# A nanobody against a Streptomyces peptidoglycan-binding domain

The starting design is a nanobody (VHH) that rests all three of its CDR loops on a peptidoglycan-binding domain-containing protein from Streptomyces. Every structure and every effect on binding described here comes from a computational prediction, not from measurement.

Target sequence: MRATASAAPAPVLRIGDQGPEVKELQLRLGQLLLYTGDADGVYGKQVEDAVRNYQWSRGITADEPGVYGEATRAHLEAETSQP

Starting nanobody: QVQLQESGGGLVQAGGSLRLSCTASGRTSSLKIMGWFRQAPGKDREFVAAINLSLGYTDNAGSVKGRFTISRDNAKNTVYLQMNSLKPEDTAVYYCAASYRYTSRPLDRYDYWGQGTQVTVSS

Here is the predicted structure of the unmutated complex.
């Protein structure tokens, strides 16, 4: 059921996480020139800093700083193209 | 509310270098990105390079990677395009662009444009 046509909750991502969802995050942040590292699927310090910078730039307060939660995802996906 | 003024264009022989400058004036404090595009006669305007004004991150088109470098002087509200190893194919009008949104390559995401400066590379 992973996110077919339904609004199934997407995972919250944070430092230490890995996988295709982290790679997508990296690519979307790259489209905004907020991330320049490899899209290697590893949520490292650079990704955490980029997410924190994004949240600050949009006034997003519903998610923990540096954590890619539901509110941050909704904002980012609205202004980037699916990679 | 933002004016962009390019300078530094001209005629140069192949293999040579030029440095373009673009100075922003007006309501510049909310700008996020500045960049360079170019348009050769009869062709569409194409992305050259962009810089994140606060973080300094850069993106370059593949065709100019390793030869062109975008940079920013924070004190002067100015971005530069250092163009080395110029080729006749680099001949174009070069346009400075600026955006209130984070972006890099999409032309339609840029809010302000300069008048352009001609770069001509002779063989």
């Amino acid at each position: 059921m992973r996110a077919t046509a339904s609004a199934a909750p997407a995972p919250v991502l944070r430092i230490g996480d890995q996988g295709p969802e982290v790679k997508e995050l990296q690519l979307r942040l790259g489209q905004l020139l907020l991330y320049t590292g490899d899209a290697d699927g590893v949520y490292g310090k650079q990704v955490e800093d980029a997410v924190r910078n994004y949240q600050w730039s949009r006034g997003i307060t519903a998610d923990e700083p540096g954590v890619y939660g539901e509110a941050t995802r909704a904002h980012l996906e609205a202004e980037t193209s699916q990679p | 509310q933002v004016q962009l003024q390019e300078s530094g264009g001209g005629l140069v022989q192949a293999g040579g270098s030029l440095r373009l400058s673009c100075t922003a004036s007006g309501r510049t404090s909310s700008l996020k990105i500045m960049g360079w595009f170019r348009q050769a006669p009869g062709k569409d305007r194409e992305f050259v390079a962009a810089i994140n004004l606060s973080l300094g991150y850069t993106d370059n088109a593949g065709s100019v990677k390793g030869r062109f470098t975008i940079s920013r002087d924070n004190a002067k509200n100015t971005v530069y395009l250092q163009m080395n190893s110029l080729k006749p194919e680099d001949t174009a009008v070069y346009y400075c662009a600026a955006s209130y949104r984070y972006t890099s390559r999409p032309l339609d995401r840029y809010d302000y444009w300069g008048q352009g400066t001609q770069v001509t590379v002779s063989s």

Residues are numbered sequentially along each chain, not by an antibody scheme. The binder sits over a target loop containing L33, L34 and T36, flanked by helices. Binder I33 in CDR1 and N52 in CDR2 both lie against target L33, and N52 also hydrogen-bonds to its backbone. Binder Y57 covers target L33 through T36. In CDR3, Y102 meets target L32, L34 and S57, while R109 hydrogen-bonds to the backbone of target E79.

Each variant is compared with its parent, the best design up to that point. Mutations are always in the binder.

## CDR2 and its neighbours

The first variant is L55F/Y57P/T58R. Binder L55 only grazes target L34 and N53, Y57 lies along the target loop, and T58 brushes target L33 and T36. The variant is predicted to bind more tightly and becomes the parent. F55 packs against target L34, N53, W56 and S57, so its ring plausibly bridges loop and helix better than leucine does. P57 keeps target L33 and L34 but gives up Y35 and T36, and the new arginine remains peripheral. Binder Y102 also trades target L34 for target R58. The gain belongs to the mutations as a group.

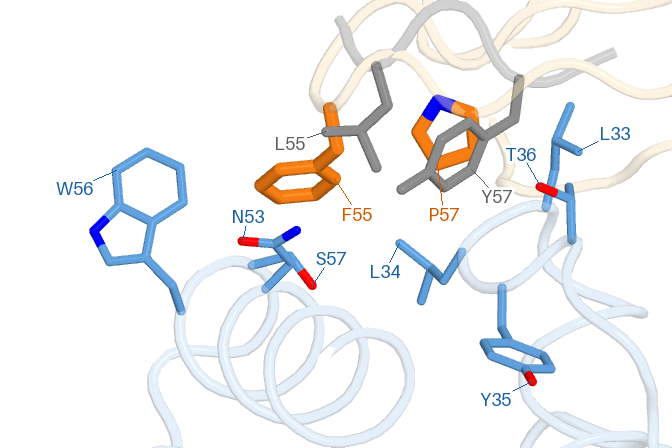
Y57P and L55F beside target L33 to T36, N53, W56 and S57, with old side chains gray, new ones orange and target residues blue. Each close-up shows one of several predicted models, with close polar atoms joined by dashes; the discussion ignores those that don't recur across predictions.

P57T/R58T/T103S replaces the proline lying on target L33 and L34, the binder arginine skimming L33 and T36, and a CDR3 threonine in light contact with target Q31 to L33. Predicted binding is much weaker, and the model finds no reliable placement for the binder. Losing the proline's rigidity may loosen CDR2, though the other mutations could contribute.

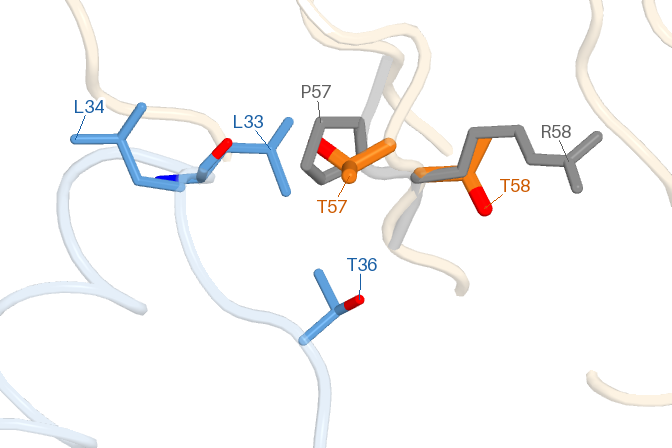
P57T and R58T, overlaid on the parent's pose, with target L33, L34 and T36.

R101K/T103S/R109N combines the same threonine mutation with changes to two arginines, neither of which touches the target consistently in this parent. The set is predicted to impair binding severely, leaving the pose uncertain. So little direct contact is at stake that the contacts do not explain the result.

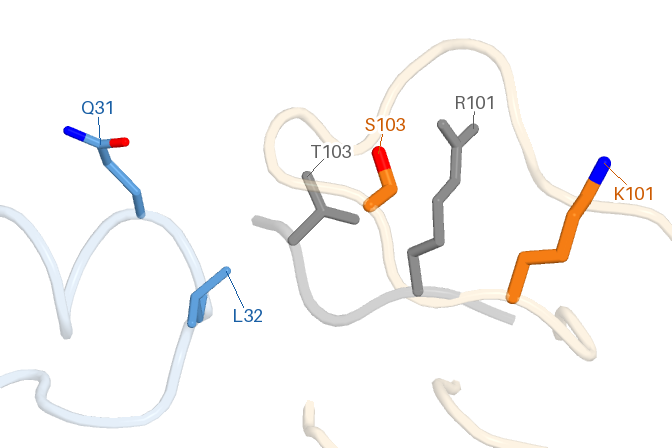
T103S and R101K near target Q31 and L32.

In I33F/N52Y/Y102Q, both I33 and N52 on target L33 become aromatic, while the tyrosine against target L32, S57 and R58 becomes glutamine. This variant is predicted to bind far more weakly, with no trustworthy pose. The new rings may crowd the target leucine, and both the asparagine's hydrogen-bonding amide and the ring at 102 are gone.

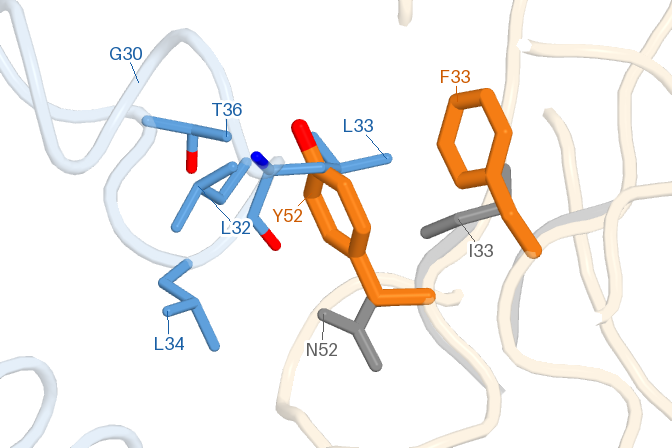
N52Y and I33F, overlaid on the parent's pose, with target G30, L32, L33, L34 and T36.

D59V/Y102V puts valine in place of an aspartate at the fringe of target L33 and of the tyrosine spanning target L32, S57 and R58. The pair is predicted to impair binding greatly, and no clear complex emerges. Valine is probably too short to cover that span, although its effect cannot be separated from that of D59V.

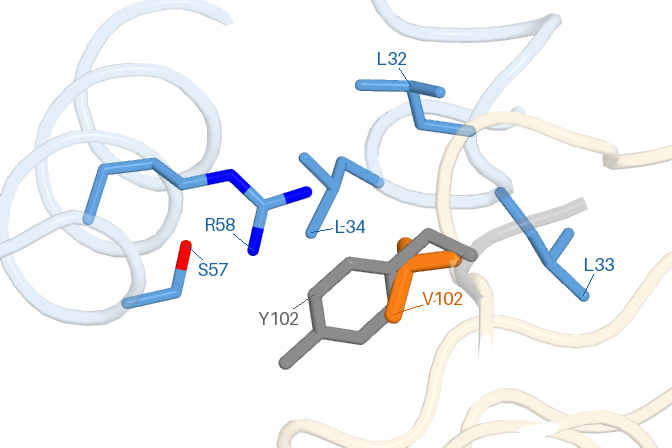
Y102V, overlaid on the parent's pose, with target L32, L33, L34, S57 and R58.

F55A/R58T/T103G shortens the phenylalanine on target L34, N53, W56 and S57, along with the lightly engaged residues at binder 58 and 103. Much weaker binding is predicted, and the binder's position is unresolved. The ring's packing is the most visible loss, but glycine could also make CDR3 more flexible.

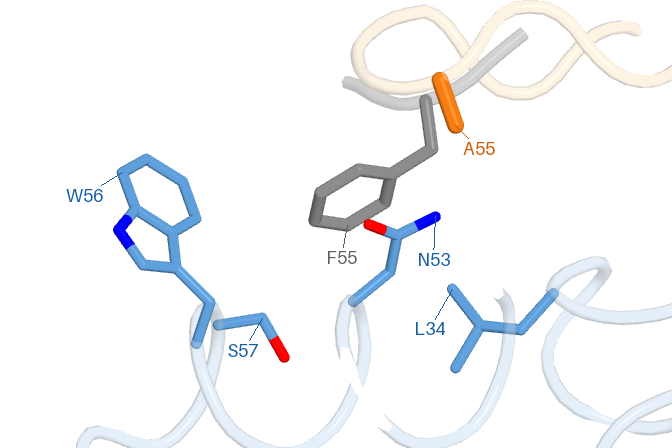
F55A, overlaid on the parent's pose, with target L34, N53, W56 and S57.

## Around target L33

S104T adds one methyl group to a CDR3 serine that lies against target L33. The mutation is predicted to impair binding sharply, and the pose is no longer dependable. A branch so near the backbone may not fit here, or may alter the shape of the loop.

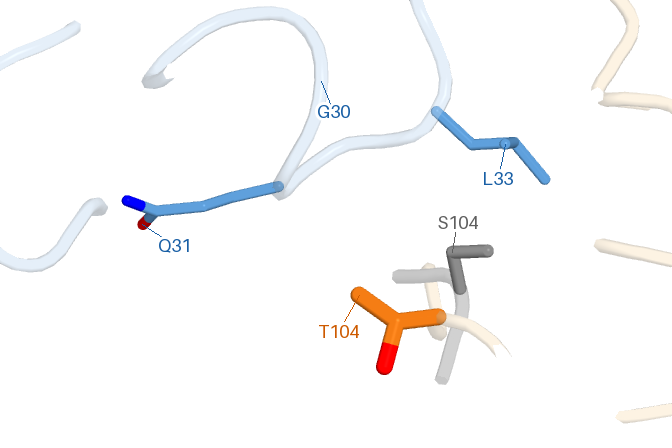
S104T beside target G30, Q31 and L33.

I33R exchanges the isoleucine on target L33 for a long, charged side chain. The variant is predicted to bind much more weakly and lacks a convincing pose. Arginine probably needs more room than is available, and burying its charge against a leucine would be costly.

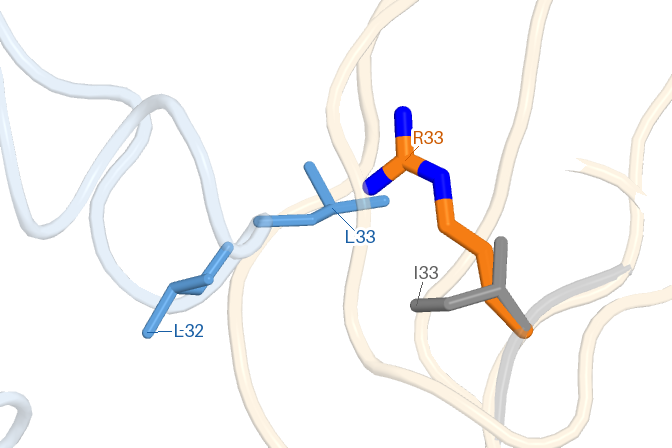
I33R, overlaid on the parent's pose, with target L32 and L33.

I33A/P57F/Y102F trims that isoleucine, replaces the proline on target L33 and L34, and removes the hydroxyl from the tyrosine on target L32, S57 and R58. Together they are predicted to impair binding heavily, with no settled orientation. Alanine may leave a gap beside the target leucine, and phenylalanine at 57 lacks proline's backbone restraint, but this variant cannot distinguish the causes.

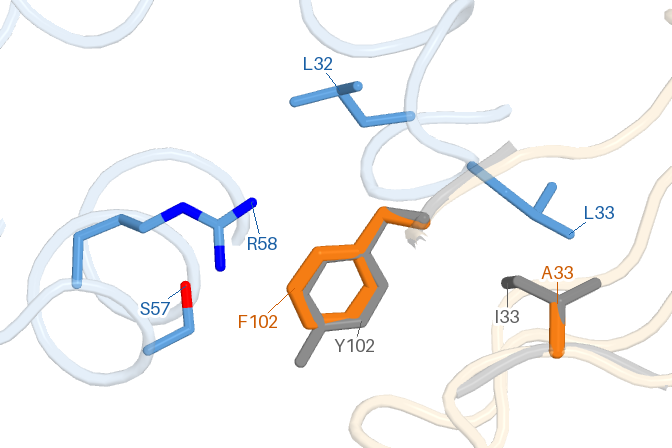
Y102F and I33A, overlaid on the parent's pose, with target L32, L33, S57 and R58.

S104L offers target L33 a leucine in place of the serine it touches. The prediction is for far weaker binding, again without a well-defined complex. Two leucines might seem natural partners, but since threonine also fares poorly here, limited space seems to matter more than hydrophobicity.

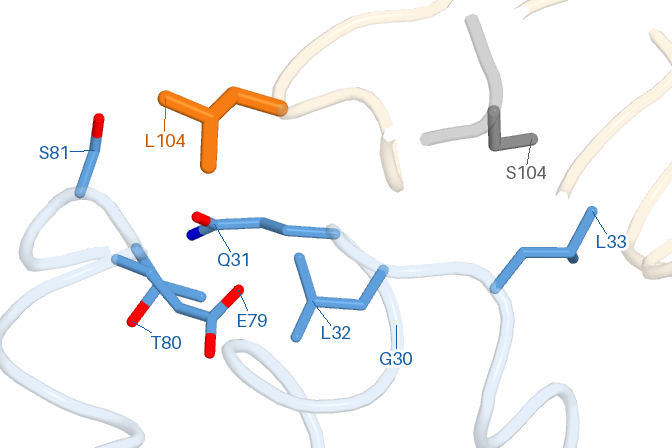
S104L, overlaid on the parent's pose, with target G30 to L33 and E79 to S81.

## Positions facing the target loop and helices

Y102F now appears alone, changing only the hydroxyl of the ring that meets target L32, S57 and R58. It is predicted to improve binding and is carried forward. F102 touches the same residues, so the contacts themselves do not account for the gain. One possibility is that the hydroxyl was partly shielded from water without a good hydrogen-bond partner. The result also suggests that the earlier loss with I33A/P57F/Y102F arose from the changes at 33 or 57.

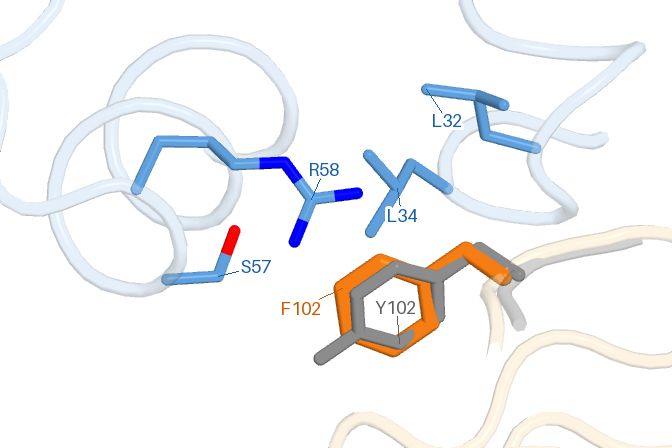
Y102F with target L32, L34, S57 and R58.

I51L swaps a CDR2 isoleucine, in marginal contact with target L33, for its isomer. The variant is predicted to bind far more weakly, and its placement is uncertain. That slight contact is no explanation. The β-branched side chain may instead support the strand leading into binder N52.

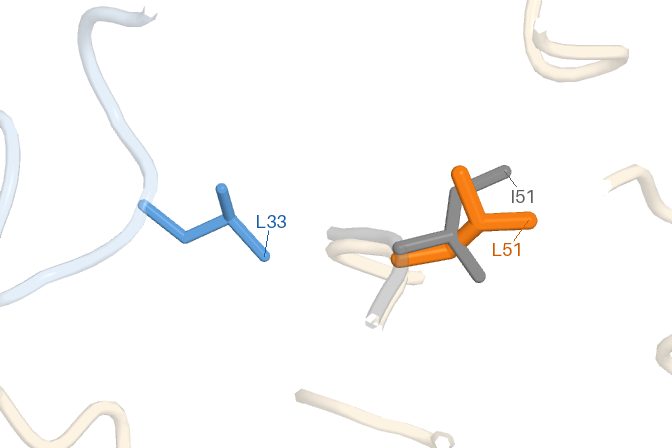
I51L, overlaid on the parent's pose, with target L33.

F102M/T103V replaces the ring on target L32, S57 and R58 and the threonine that brushes target Q31 to L33. This pair is predicted to impair binding markedly, although a pose is still obtained. M102 packs against target L32 and L34 but loses the helix residues S57 and R58, while V103 grazes only Q31 and L32. A flat ring may hold the helix better than a flexible chain does, though the valine could share responsibility.

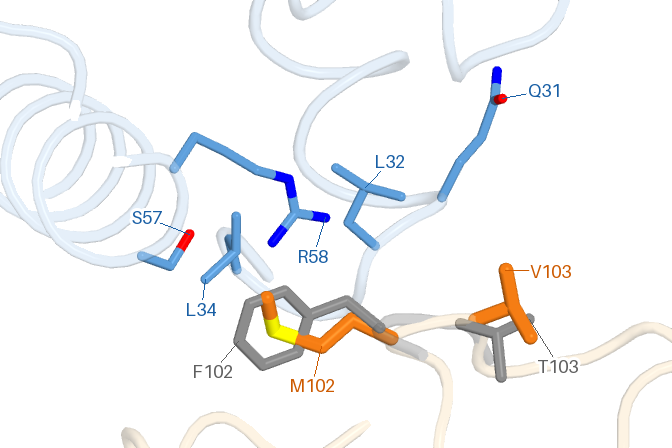
F102M and T103V with target Q31, L32, L34, S57 and R58.

I33W places the largest side chain where isoleucine meets target L33. Binding is predicted to be much weaker, with no credible docking. Tryptophan is hydrophobic and uncharged, so taken with I33R, this points to excess size as a likely problem.

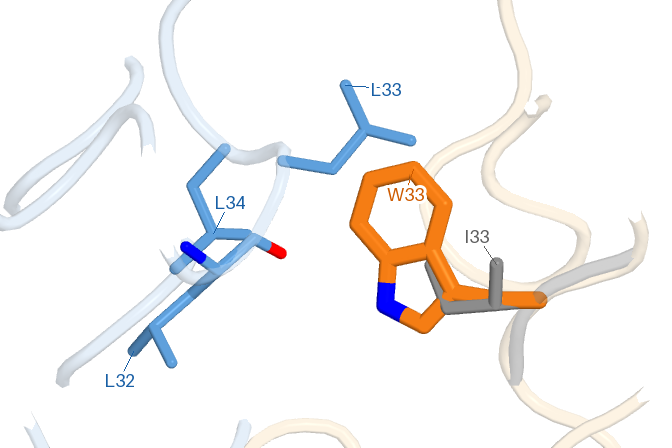
I33W, overlaid on the parent's pose, with target L32, L33 and L34.

F55S changes only the ring that covers target L34, N53, W56 and S57. The variant is predicted to bind far more weakly and has no reliable pose. Serine presumably cannot replace that broad nonpolar surface. This single mutation supports the reading of the earlier F55A variant, that position 55 needs hydrophobic bulk.

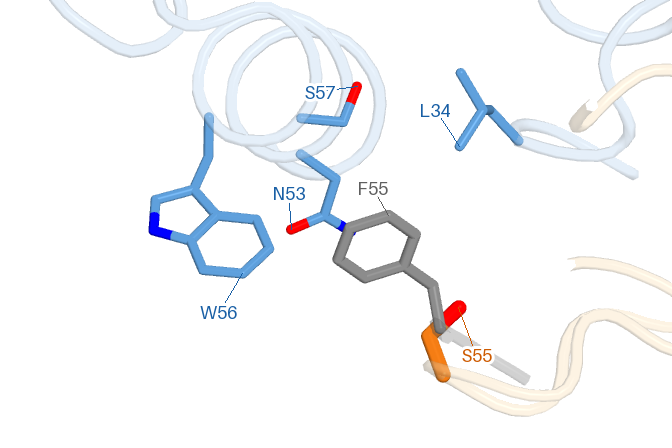
F55S, overlaid on the parent's pose, with target L34, N53, W56 and S57.

## The CDR1 and CDR2 face of the site

I33V/R109E shortens the isoleucine on target L33 by one carbon and reverses the charge of a CDR3 residue with no persistent target contact. Tighter binding is predicted, and this variant becomes the parent. V33 still packs against target L33, E109 makes no lasting contact, and binder P57 loses L33 while keeping L34. Valine may fit a snug space more easily, or the charge reversal may act indirectly. Neither mutation is tested alone, so neither can take the credit.

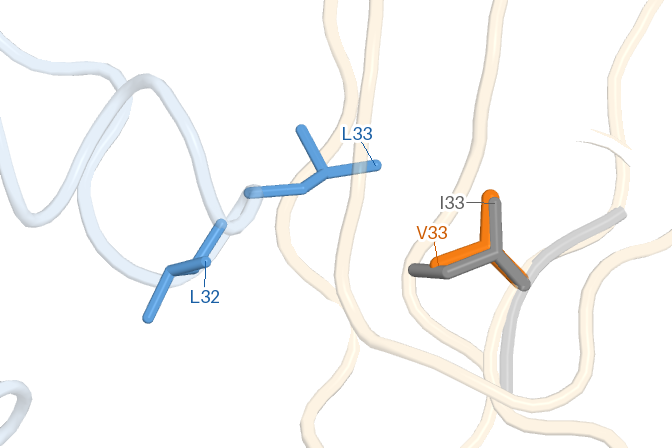
I33V beside target L32 and L33.

A50Q/I51K introduces long polar side chains at two positions that only skim target L33. It is predicted to impair binding strongly, and the complex is poorly determined. Glutamine may crowd the target leucine, while lysine could disturb the same local structure that I51L appears to upset.

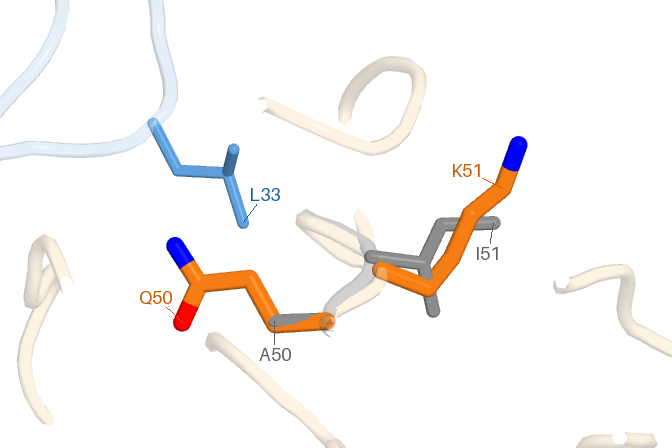
A50Q and I51K, overlaid on the parent's pose, with target L33.

N52H/P57K replaces the asparagine that packs against and hydrogen-bonds to target L33, together with the proline on target L34. The variant is predicted to bind much more weakly, with no secure pose. Histidine may not reproduce the geometry of the hydrogen bond, and lysine trades a compact ring for a flexible, charged chain.

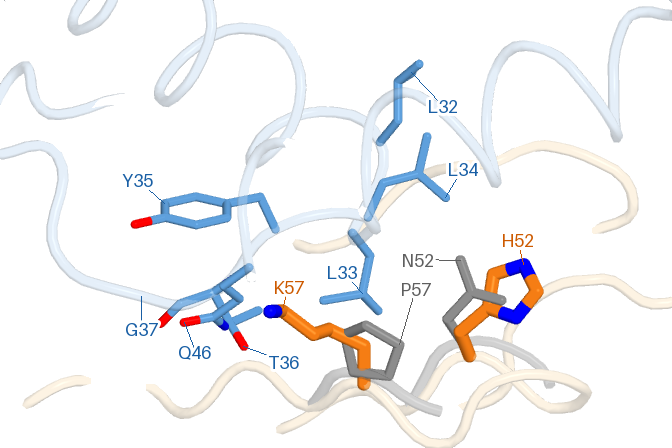
P57K and N52H, overlaid on the parent's pose, with target L32 to G37 and Q46.

N52D/P57I/F102L alters the same asparagine and proline, plus the phenylalanine that in this parent touches target L32, L34, S57 and R58. A large loss of binding is predicted, and the pose remains in doubt. Aspartate has nearly the shape of asparagine but brings a charge and lacks its hydrogen-bond donor. The proline and the aromatic ring are lost at the same time, so the cause is ambiguous.

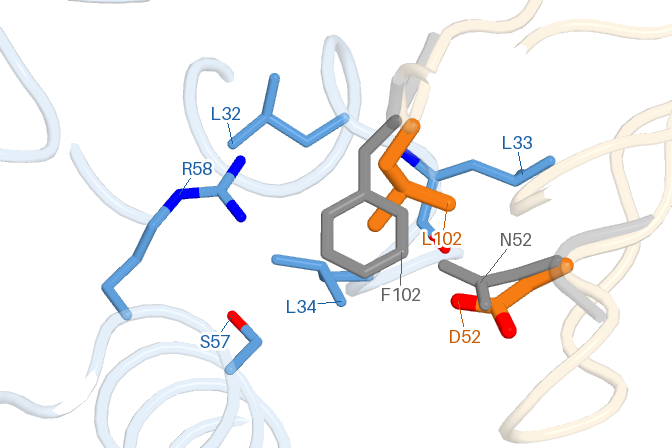
F102L and N52D, overlaid on the parent's pose, with target L32, L33, L34, S57 and R58.

## The interface as a whole

The best design carries I33V/L55F/Y57P/T58R/Y102F/R109E. It is predicted to bind far more tightly than the starting nanobody, and its interface is modelled with confidence.

Final nanobody: QVQLQESGGGLVQAGGSLRLSCTASGRTSSLKVMGWFRQAPGKDREFVAAINLSFGPRDNAGSVKGRFTISRDNAKNTVYLQMNSLKPEDTAVYYCAASYRFTSRPLDEYDYWGQGTQVTVSS

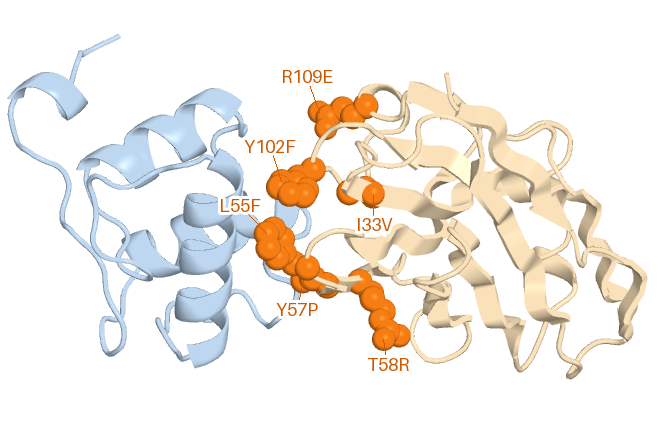
The final complex, with the target pale blue, the binder pale orange and side chains that differ from the start as orange spheres.

The predictions favor a close-fitting surround for target L33. This means a modest branched aliphatic residue at binder 33, valine or isoleucine, and a small serine at 104. They also favor keeping N52, which hydrogen-bonds to the target backbone, and P57 against target L34, although both are only ever changed in combination with other positions.

Beside that surround, the predictions favor two aromatic rings linking the target's leucines to the neighbouring helix. Binder F55 covers target L34, N53, W56 and S57, and binder F102, preferred to tyrosine, covers target L32, L34, S57 and R58.

The changes to avoid are bulky or charged residues at binder 33, larger ones at 104, small ones at 55 and, less certainly, loss of the ring at 102. Binder I51 is also best left alone, since even a conservative change at this lightly contacting position is predicted to cost a great deal of binding.